# Mutational analysis of a minibinder against RbcX

The target is the chaperonin-like RbcX protein from Mesangiospermae.

Target sequence: NEKCFLFMMMQQLMNYFTYKAVRTVLTQLYEMNPPSYRWLYNFVAVNKPTDGKLFLRALGKERQELAERVMITRLSLYGKWIKKCDHAKMYEKISNENLELMRERLMETVIWPTDDTNTEKIG

Starting binder sequence: MKEKALKILDEAEETVKRQGDKKQLYNIRRMKRIVESASEKEKMFVYYLAMGWAESIIDLAENQ

Modelled complex:
Amino acid sequence: NEKCFLFMMMQQLMNYFTYKAVRTVLTQLYEMNPPSYRWLYNFVAVNKPTDGKLFLRALGKERQELAERVMITRLSLYGKWIKKCDHAKMYEKISNENLELMRERLMETVIWPTDDTNTEKIG
Amino acid sequence: MKEKALKILDEAEETVKRQGDKKQLYNIRRMKRIVESASEKEKMFVYYLAMGWAESIIDLAENQ
Repeated sequence: NEKCFLFMMMQQLMNYFTYKAVRTVLTQLYEMNPPSYRWLYNFVAVNKPTDGKLFLRALGKERQELAERVMITRLSLYGKWIKKCDHAKMYEKISNENLELMRERLMETVIWPTDDTNTEKIG
Repeated sequence: MKEKALKILDEAEETVKRQGDKKQLYNIRRMKRIVESASEKEKMFVYYLAMGWAESIIDLAENQ
């Protein structure tokens, strides 16, 4: 039942990105297209985007261009979030490499210089 | 990533405690256990999902 739980949490996260996308589109419309802003604002007031799929289905039936805009926007927001996570992963990878190099330096100092013996070993 | 996911989940837990949302509190604690025991095959998916989900809880609480 762990898969069911993870699926539900994934759905909650997808709904969150849909909600954020709706807010982003509203902000854009407020400045660029006030009539569409008012329409979408009222639509959201009646059709809450708590279930993002149902919201987009309903929106698409009335204003397909806005539904497509929300769909594109939520993918863009997700892509930005993933890139942020990848940067954190990269920082961790660099940190681990630094620790590895520091550990190698310590081992070289403690263990000994055996380079002549090892280097001259011809097989 | 594991440690970061658990840290964000801790923040989300405190947020949900203040809200009194018992159902979400249960879900956060369950997600913590899943993060702690995630298999090598599934761990990156679990970590990304947990981080995003936990961040969403925190963000929604701030923007009520």

All structures and outcomes here are computational predictions, and none has been measured in an experiment.

## 1. E42A and L60H

The predicted effect of the binder mutations E42A and L60H is that binding gets weaker. E42A removes a negative charge near target E2, and the alanine makes no lasting contact. H60 keeps the leucine's contacts with target Y16 and Y19 and adds a backbone hydrogen bond to Y16. Both changes look harmless or helpful, so the contacts do not explain the loss. The starting design remains the incumbent, the best design so far.

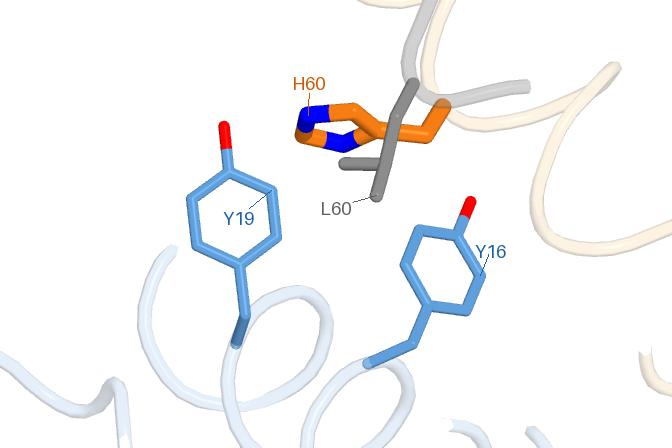
L60H beside target Y16 and Y19, with the old side chain in gray, the new one in orange and target residues in blue. Here and below, any dashes link polar atoms that lie close in one sampled model; the text counts only contacts that most of the models share.

## 2. M31R and M51A

Grafting M31R and M51A onto the incumbent is predicted to loosen its grip greatly. Binder M31 lies against target F5, L6 and M9, whereas binder M51 only grazes target W81. The variant cannot be placed reliably on the target, so its contacts are unknown. One plausible cause is the cost of burying arginine's charge in a hydrophobic patch.

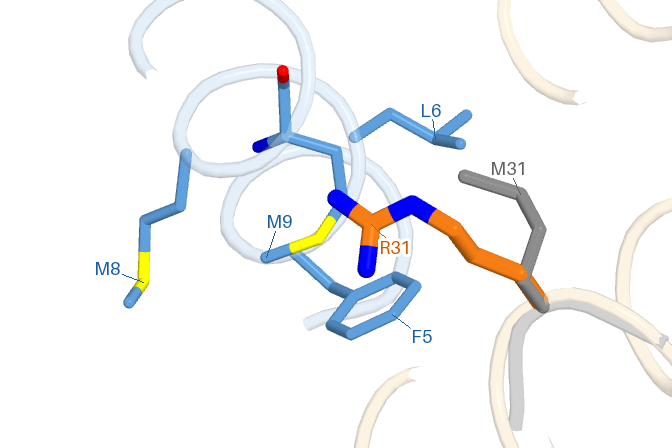
M31R, with the variant laid onto the earlier design's pose, near target F5, L6, M8 and M9.

## 3. Y48W and L49K

For Y48W with L49K, predicted binding is lower. The binder shifts, and W48 reaches beyond the tyrosine's partner, target C85, to W81, K84 and A88, with a hydrogen bond to the W81 backbone. However, where L49 touches target L6, M9 and M10, K49 keeps only M9. A charge on this nonpolar surface probably costs more than the larger ring returns.

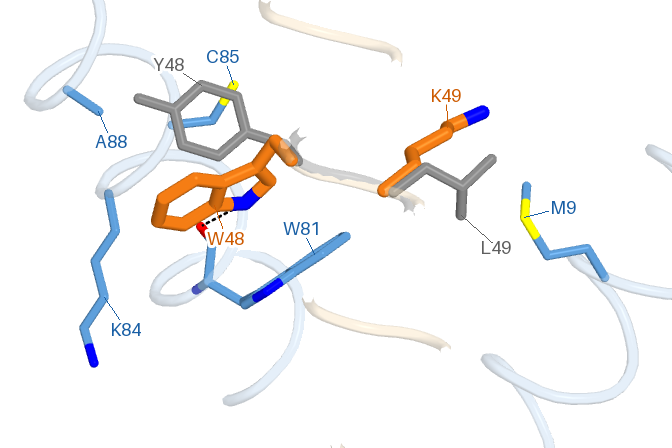
Y48W and L49K, with the old binder laid onto the new pose, near target M9, W81, K84, C85 and A88.

## 4. R30F and W53H

According to the prediction, the R30F/W53H variant binds worse than the incumbent. F30 stays against target F5 but lacks the arginine's hydrogen bond to the backbone of target N1. H53 likewise keeps target M9 while losing the tryptophan's hydrogen bond to Q12. Binder M31 also leaves target M9, so thinner hydrophobic coverage may contribute.

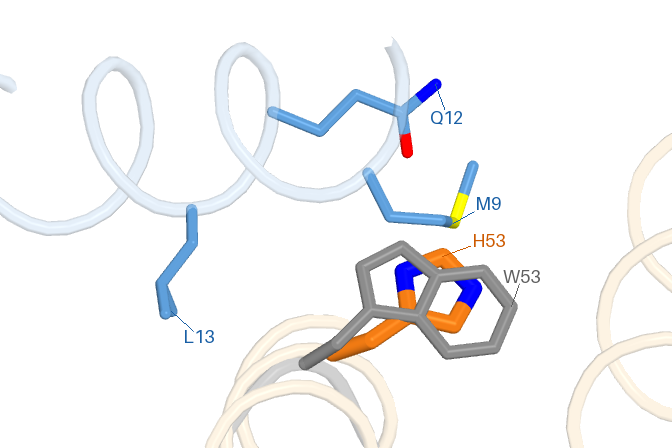
W53H beside target M9, Q12 and L13.

## 5. E3D and Y48W

If E3D and Y48W are introduced, binding is expected to stay about the same. Binder position 3, in helix 1, has no lasting target contact with either side chain. At position 48, tryptophan trades target C85 for Y78, W81 and I82, apparently an even exchange. This points to L49K as the likelier liability in variant 3. The incumbent is unchanged.

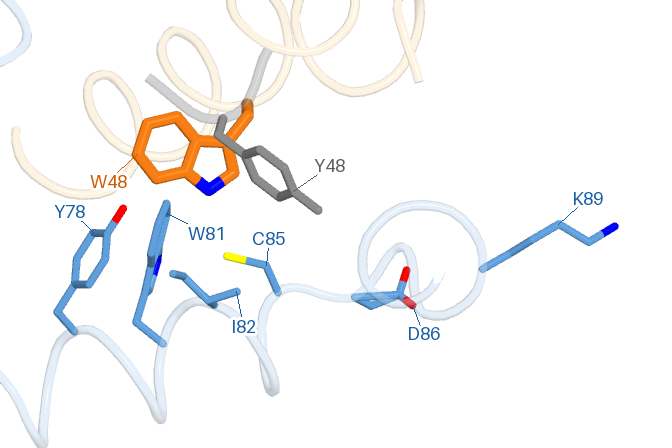
Y48W among target Y78, W81, I82 and C85.

## 6. I34V and G52E

Built from the incumbent, the I34V/G52E variant is predicted to be the stronger binder. In helix 2, V34 keeps target E2 and F5 but gives up L6. In helix 3, G52 scarcely reaches target L13 and W81, whereas E52 rests against both and forms a salt bridge with target K20, which binder D59 releases.

Glutamate plausibly suits this site because its methylene groups fill space beside nonpolar residues while its carboxylate reaches the lysine. Binder M44 also gains target E92, and binder Y48 gains target K84 and A88. Neither mutation is tested alone, and both carry forward in the new incumbent.

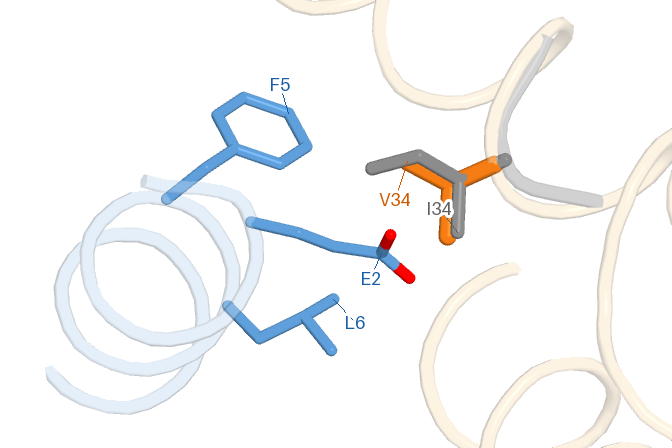
I34V, with the old binder laid onto the new pose, near target E2, F5 and L6.

## 7. V34T and F45I

The expected effect of V34T and F45I is a drop in predicted binding. T34 replaces valine's packing against target E2 and F5 with a hydrogen bond to E2. I45 meets target K89, whereas the phenylalanine lightly brushes M10 and W81. Binder R30 gains a salt bridge with target E2, but the polar gains apparently do not repay the lost nonpolar contact.

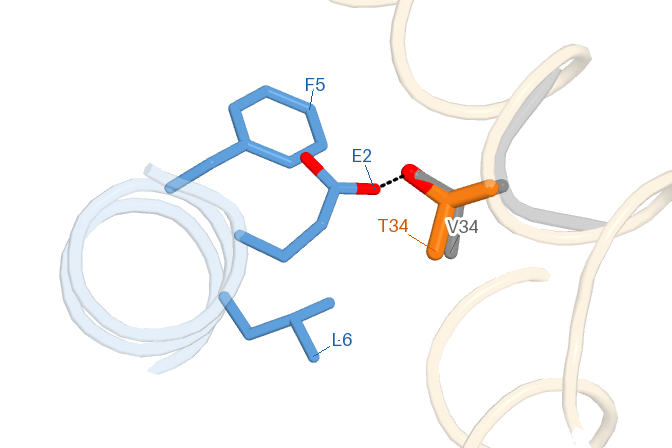
V34T beside target E2, F5 and L6.

## 8. R30V and M31I

Grafting R30V and M31I onto the incumbent loosens its modelled grip. V30 still touches target F5 but cannot replace the arginine's hydrogen bond to the N1 backbone. I31 retains target F5 and M9 and loses L6. Nearby, binder N27 moves from target F5 and M9 to M8, suggesting that helix 2 sits less well with these two β-branched residues.

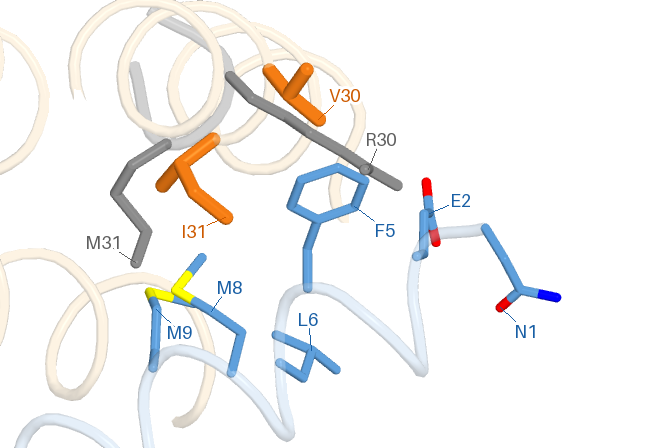
M31I and R30V near target N1, F5, L6 and M9.

## 9. E52M and S56A

For E52M with S56A, computed binding is lower. In a shifted pose, M52 keeps target L13 and W81 and adds Y78 and H87, but forfeits the K20 salt bridge. A56 contacts target Y16 as the serine does. Binder D59 takes over target K20, yet binder M44 and Y48 lose the contacts gained in variant 6. The glutamate may therefore help position helix 3.

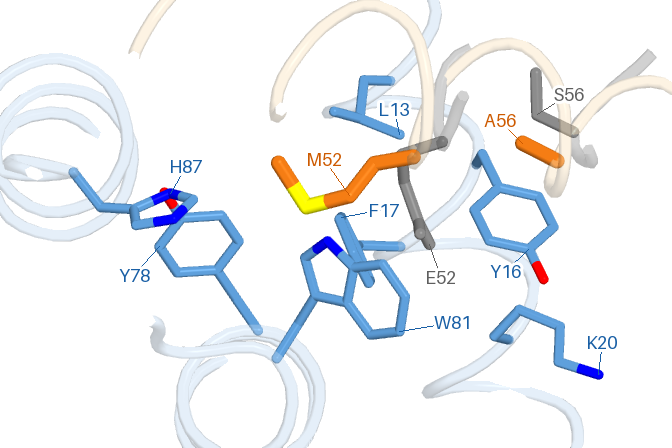
E52M and S56A among target L13, Y16, K20, Y78, W81 and H87.

## 10. M44Y and E52A

According to the prediction, the M44Y/E52A variant binds worse than the incumbent. Binder M44 lies along target A88, K89 and E92, while the more rigid tyrosine finds no stable partner. A52 still touches target L13 and W81 but cannot pair with K20, and binder D59 switches from target R23 to K20. Either mutation could account for the decline.

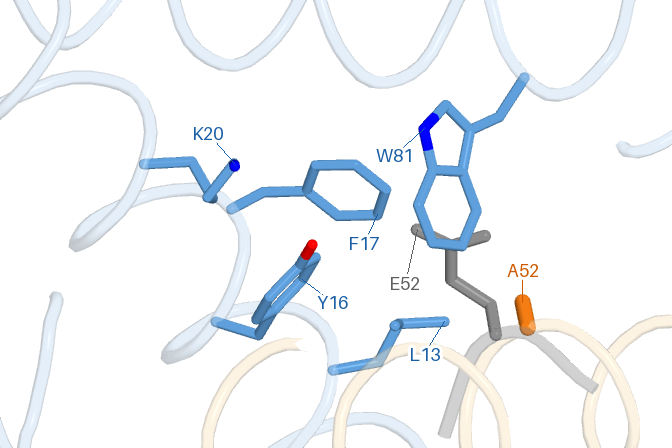
E52A beside target L13, K20 and W81.

## 11. N27I and D59I

If N27I and D59I are introduced, binding is expected to weaken sharply. I27 preserves the asparagine's contacts with target F5 and M9. Binder D59 leans on target Y16, hydrogen-bonds to it and pairs with target R23, whereas I59 merely skims Y16. Losing these polar links is the more evident explanation, although binder Q24 also loses its hydrogen bond to target Q12.

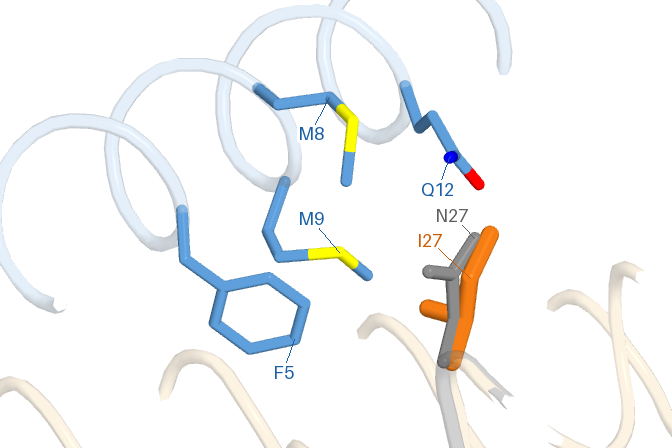
N27I beside target F5, M8, M9 and Q12.

## 12. Y48H and E52L

Built from the incumbent, the Y48H/E52L variant is the weaker binder in the prediction. The binder repositions, and H48 touches target H87 in place of K84, C85 and A88. L52 keeps target L13 and W81 and adds Y78, but has no charge to offer K20. As in variant 9, extra hydrophobic contact does not appear to offset the losses.

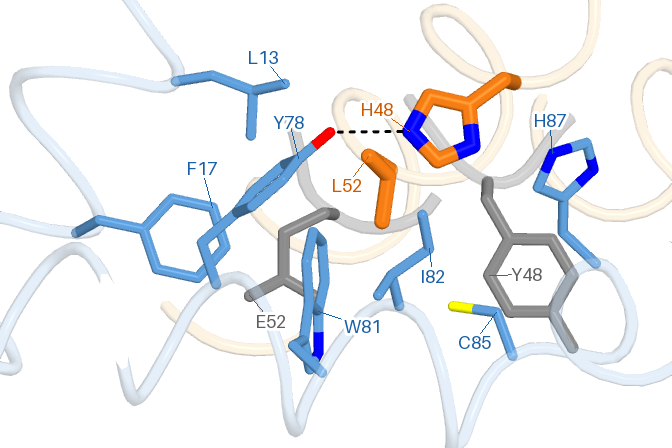
E52L and Y48H among target L13, Y78, W81, C85 and H87.

## 13. Y48T and E52M

The modelled effect of Y48T and E52M is that binding weakens. The small T48 also exchanges target K84, C85 and A88 for H87. M52 nestles among target L13, F17, Y78 and W81 without the salt bridge. Binder D59 again leaves target R23 for K20, which suggests that an acid at binder position 52 lets both basic residues be engaged at once.

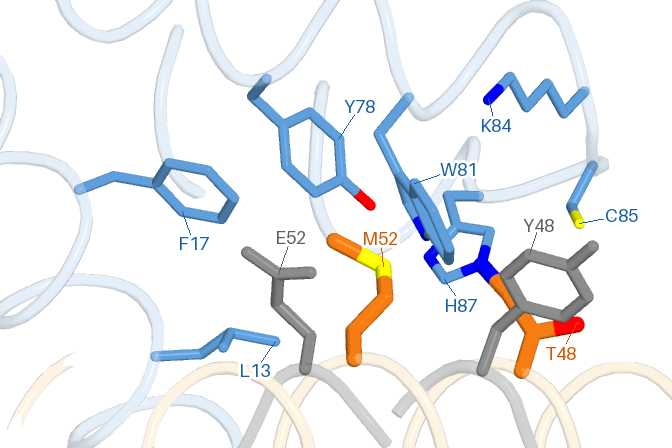
E52M and Y48T among target L13, F17, Y78, W81 and H87.

## 14. S56R and D59E

Grafting S56R and D59E onto the incumbent is predicted to loosen its grip severely. E59 reproduces the aspartate's interactions with target Y16 and R23. R56 keeps target Y16 and extends to hydrogen-bond with Q12, which loses its hydrogen bond to binder Q24 and its packing with binder W53. The long arginine may crowd its neighbours, though a cost from E59 is not excluded.

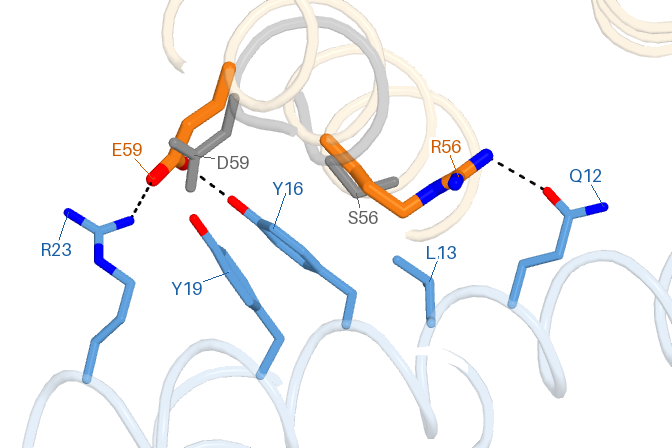
D59E and S56R near target Q12, Y16 and R23.

## 15. M31L and W53I

For M31L with W53I, predicted binding is higher. L31 holds target F5 and M9 while releasing L6. I53 gives up the tryptophan's hydrogen bond to target Q12 but still touches M9 and Q12 and adds L13. Binder F45 now settles against target M10 and W81, and binder Y48 also reaches W81.

Compact aliphatic side chains may let the helices fit together more closely. Binder Q24 loses its bond to target Q12 as well, so hydrogen bonds there appear dispensable, and their loss alone is unlikely to explain variants 4, 11 and 14. Both mutations enter the incumbent, with their separate contributions unresolved.

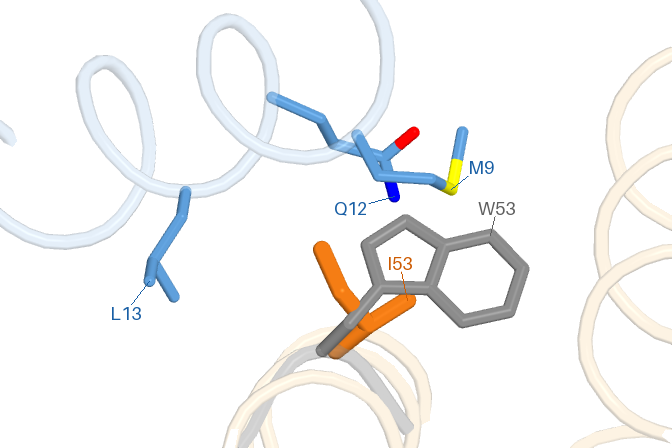
W53I beside target M9, Q12 and L13.

## 16. V34K and Y48W

According to the prediction, the V34K/Y48W variant binds far worse than the incumbent. K34 forms a salt bridge with target E2 and touches L6, but leaves F5. W48 keeps target C85 and trades W81, K84 and A88 for L13, Y78 and M90. The pose changes, separating binder K43 and M44 from target E92. Since Y48W is tolerated in variant 5, the cause may be the lysine or the tryptophan's altered surroundings.

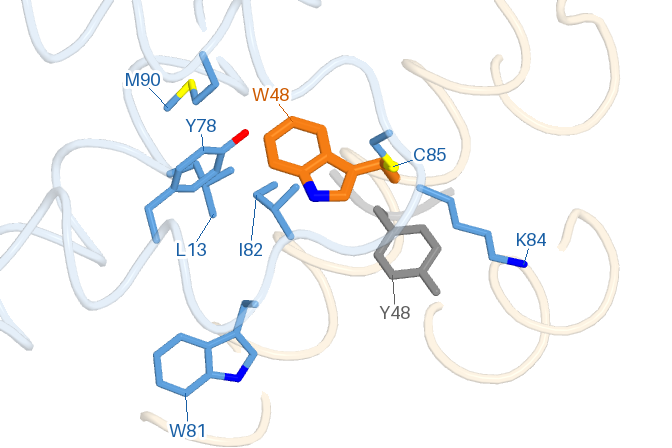
Y48W among target L13, Y78, W81, C85 and M90.

## 17. F45W and S56W

If F45W and S56W are introduced, binding is expected to fall steeply. W45 contacts target L6 instead of M10 and W81. Where serine touches only target Y16, W56 also spreads over Q12, L13 and W81. The binder is displaced, with L31 losing target M9 and V34 losing target F5. Together with variant 14, this suggests little room for bulk at position 56.

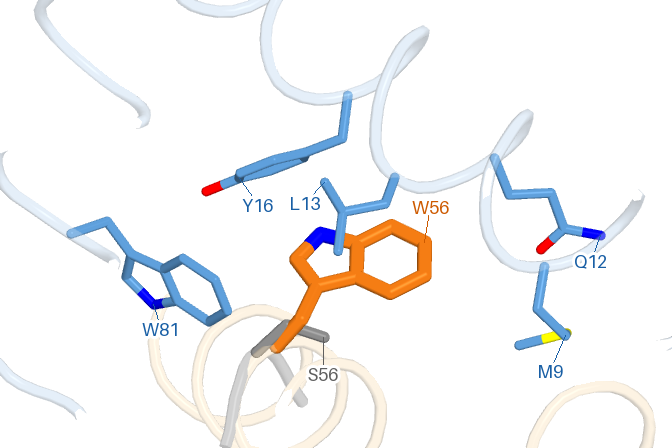
S56W, with the old binder laid onto the new pose, near target Q12, L13, Y16 and W81.

## 18. R30P and E55H

Built from the incumbent, the R30P/E55H variant is predicted to be much the weaker binder. Binder R30 engages target F5 and the N1 backbone, while binder E55 has only glancing contact with target Y16. No trustworthy arrangement emerges for the variant, so contacts cannot be compared. Proline lacks the backbone hydrogen-bond donor that a helix relies on and may disrupt helix 2.

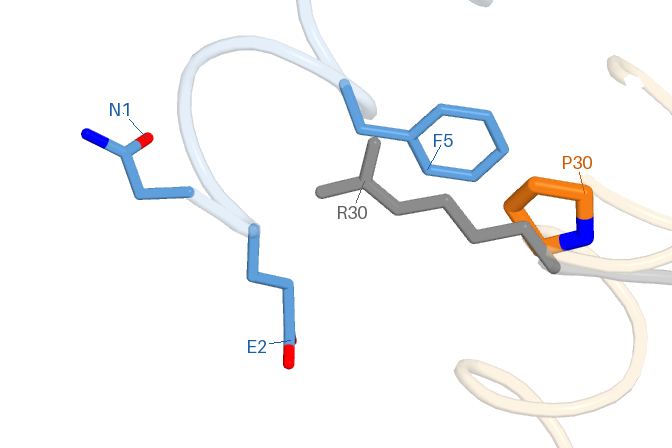
R30P, with the variant laid onto the earlier design's pose, near target N1, E2 and F5.

## 19. N27Q and E52N

The effect of N27Q and E52N is that predicted binding gets much weaker. Q27 maintains contact with target F5 and M9. The shorter, neutral N52 retains target L13 but loses both W81 and the K20 salt bridge. The binder also shifts, breaking the pairing of its K43 with target E92. Losing packing and charge together may explain why this variant fares worse than the others that replace E52.

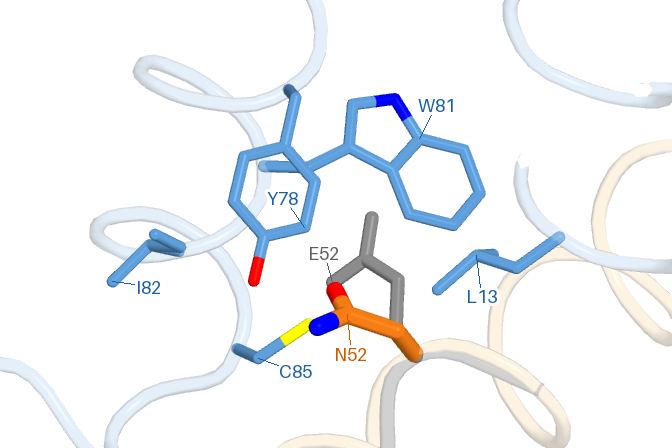
E52N, with the old binder laid onto the new pose, near target L13, Y78 and W81.

## Final design and target preferences

The best design is variant 15, which carries M31L, I34V, G52E and W53I. It is predicted to bind far better than the starting design, and its interface is modelled with confidence.

Final binder sequence: MKEKALKILDEAEETVKRQGDKKQLYNIRRLKRVVESASEKEKMFVYYLAMEIAESIIDLAENQ

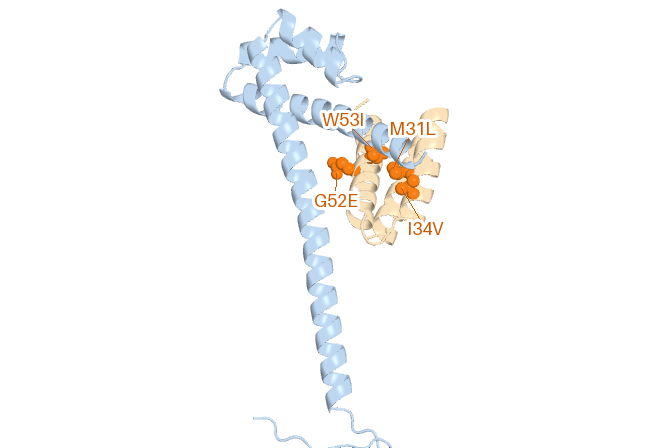
The final complex, with the target in pale blue, the binder in pale orange and side chains that differ from the start as orange spheres.

Because mutations come in pairs, preferences at single positions are inferences. The predictions favor a hydrophobic centre of moderately sized side chains, with binder L31, V34, F45, L49 and I53 covering target F5, M9, M10, L13 and W81. Beside them, a tyrosine at binder position 48 spans target W81, K84, C85 and A88, and a flexible methionine at 44 reaches target A88, K89 and E92.

Around this centre, they favor matched polar groups: glutamate at binder position 52 for target K20, aspartate at 59 for target Y16 and R23, and arginine at 30 for target F5 and the N1 backbone. Binder position 56 appears best kept small.

The predictions disfavor positive charge at binder positions 31, 34 and 49, proline in helix 2, bulk at 56, and neutral replacements for the acids at 52 and 59. They also argue against adding contacts at the price of displacing the binder from those it already makes.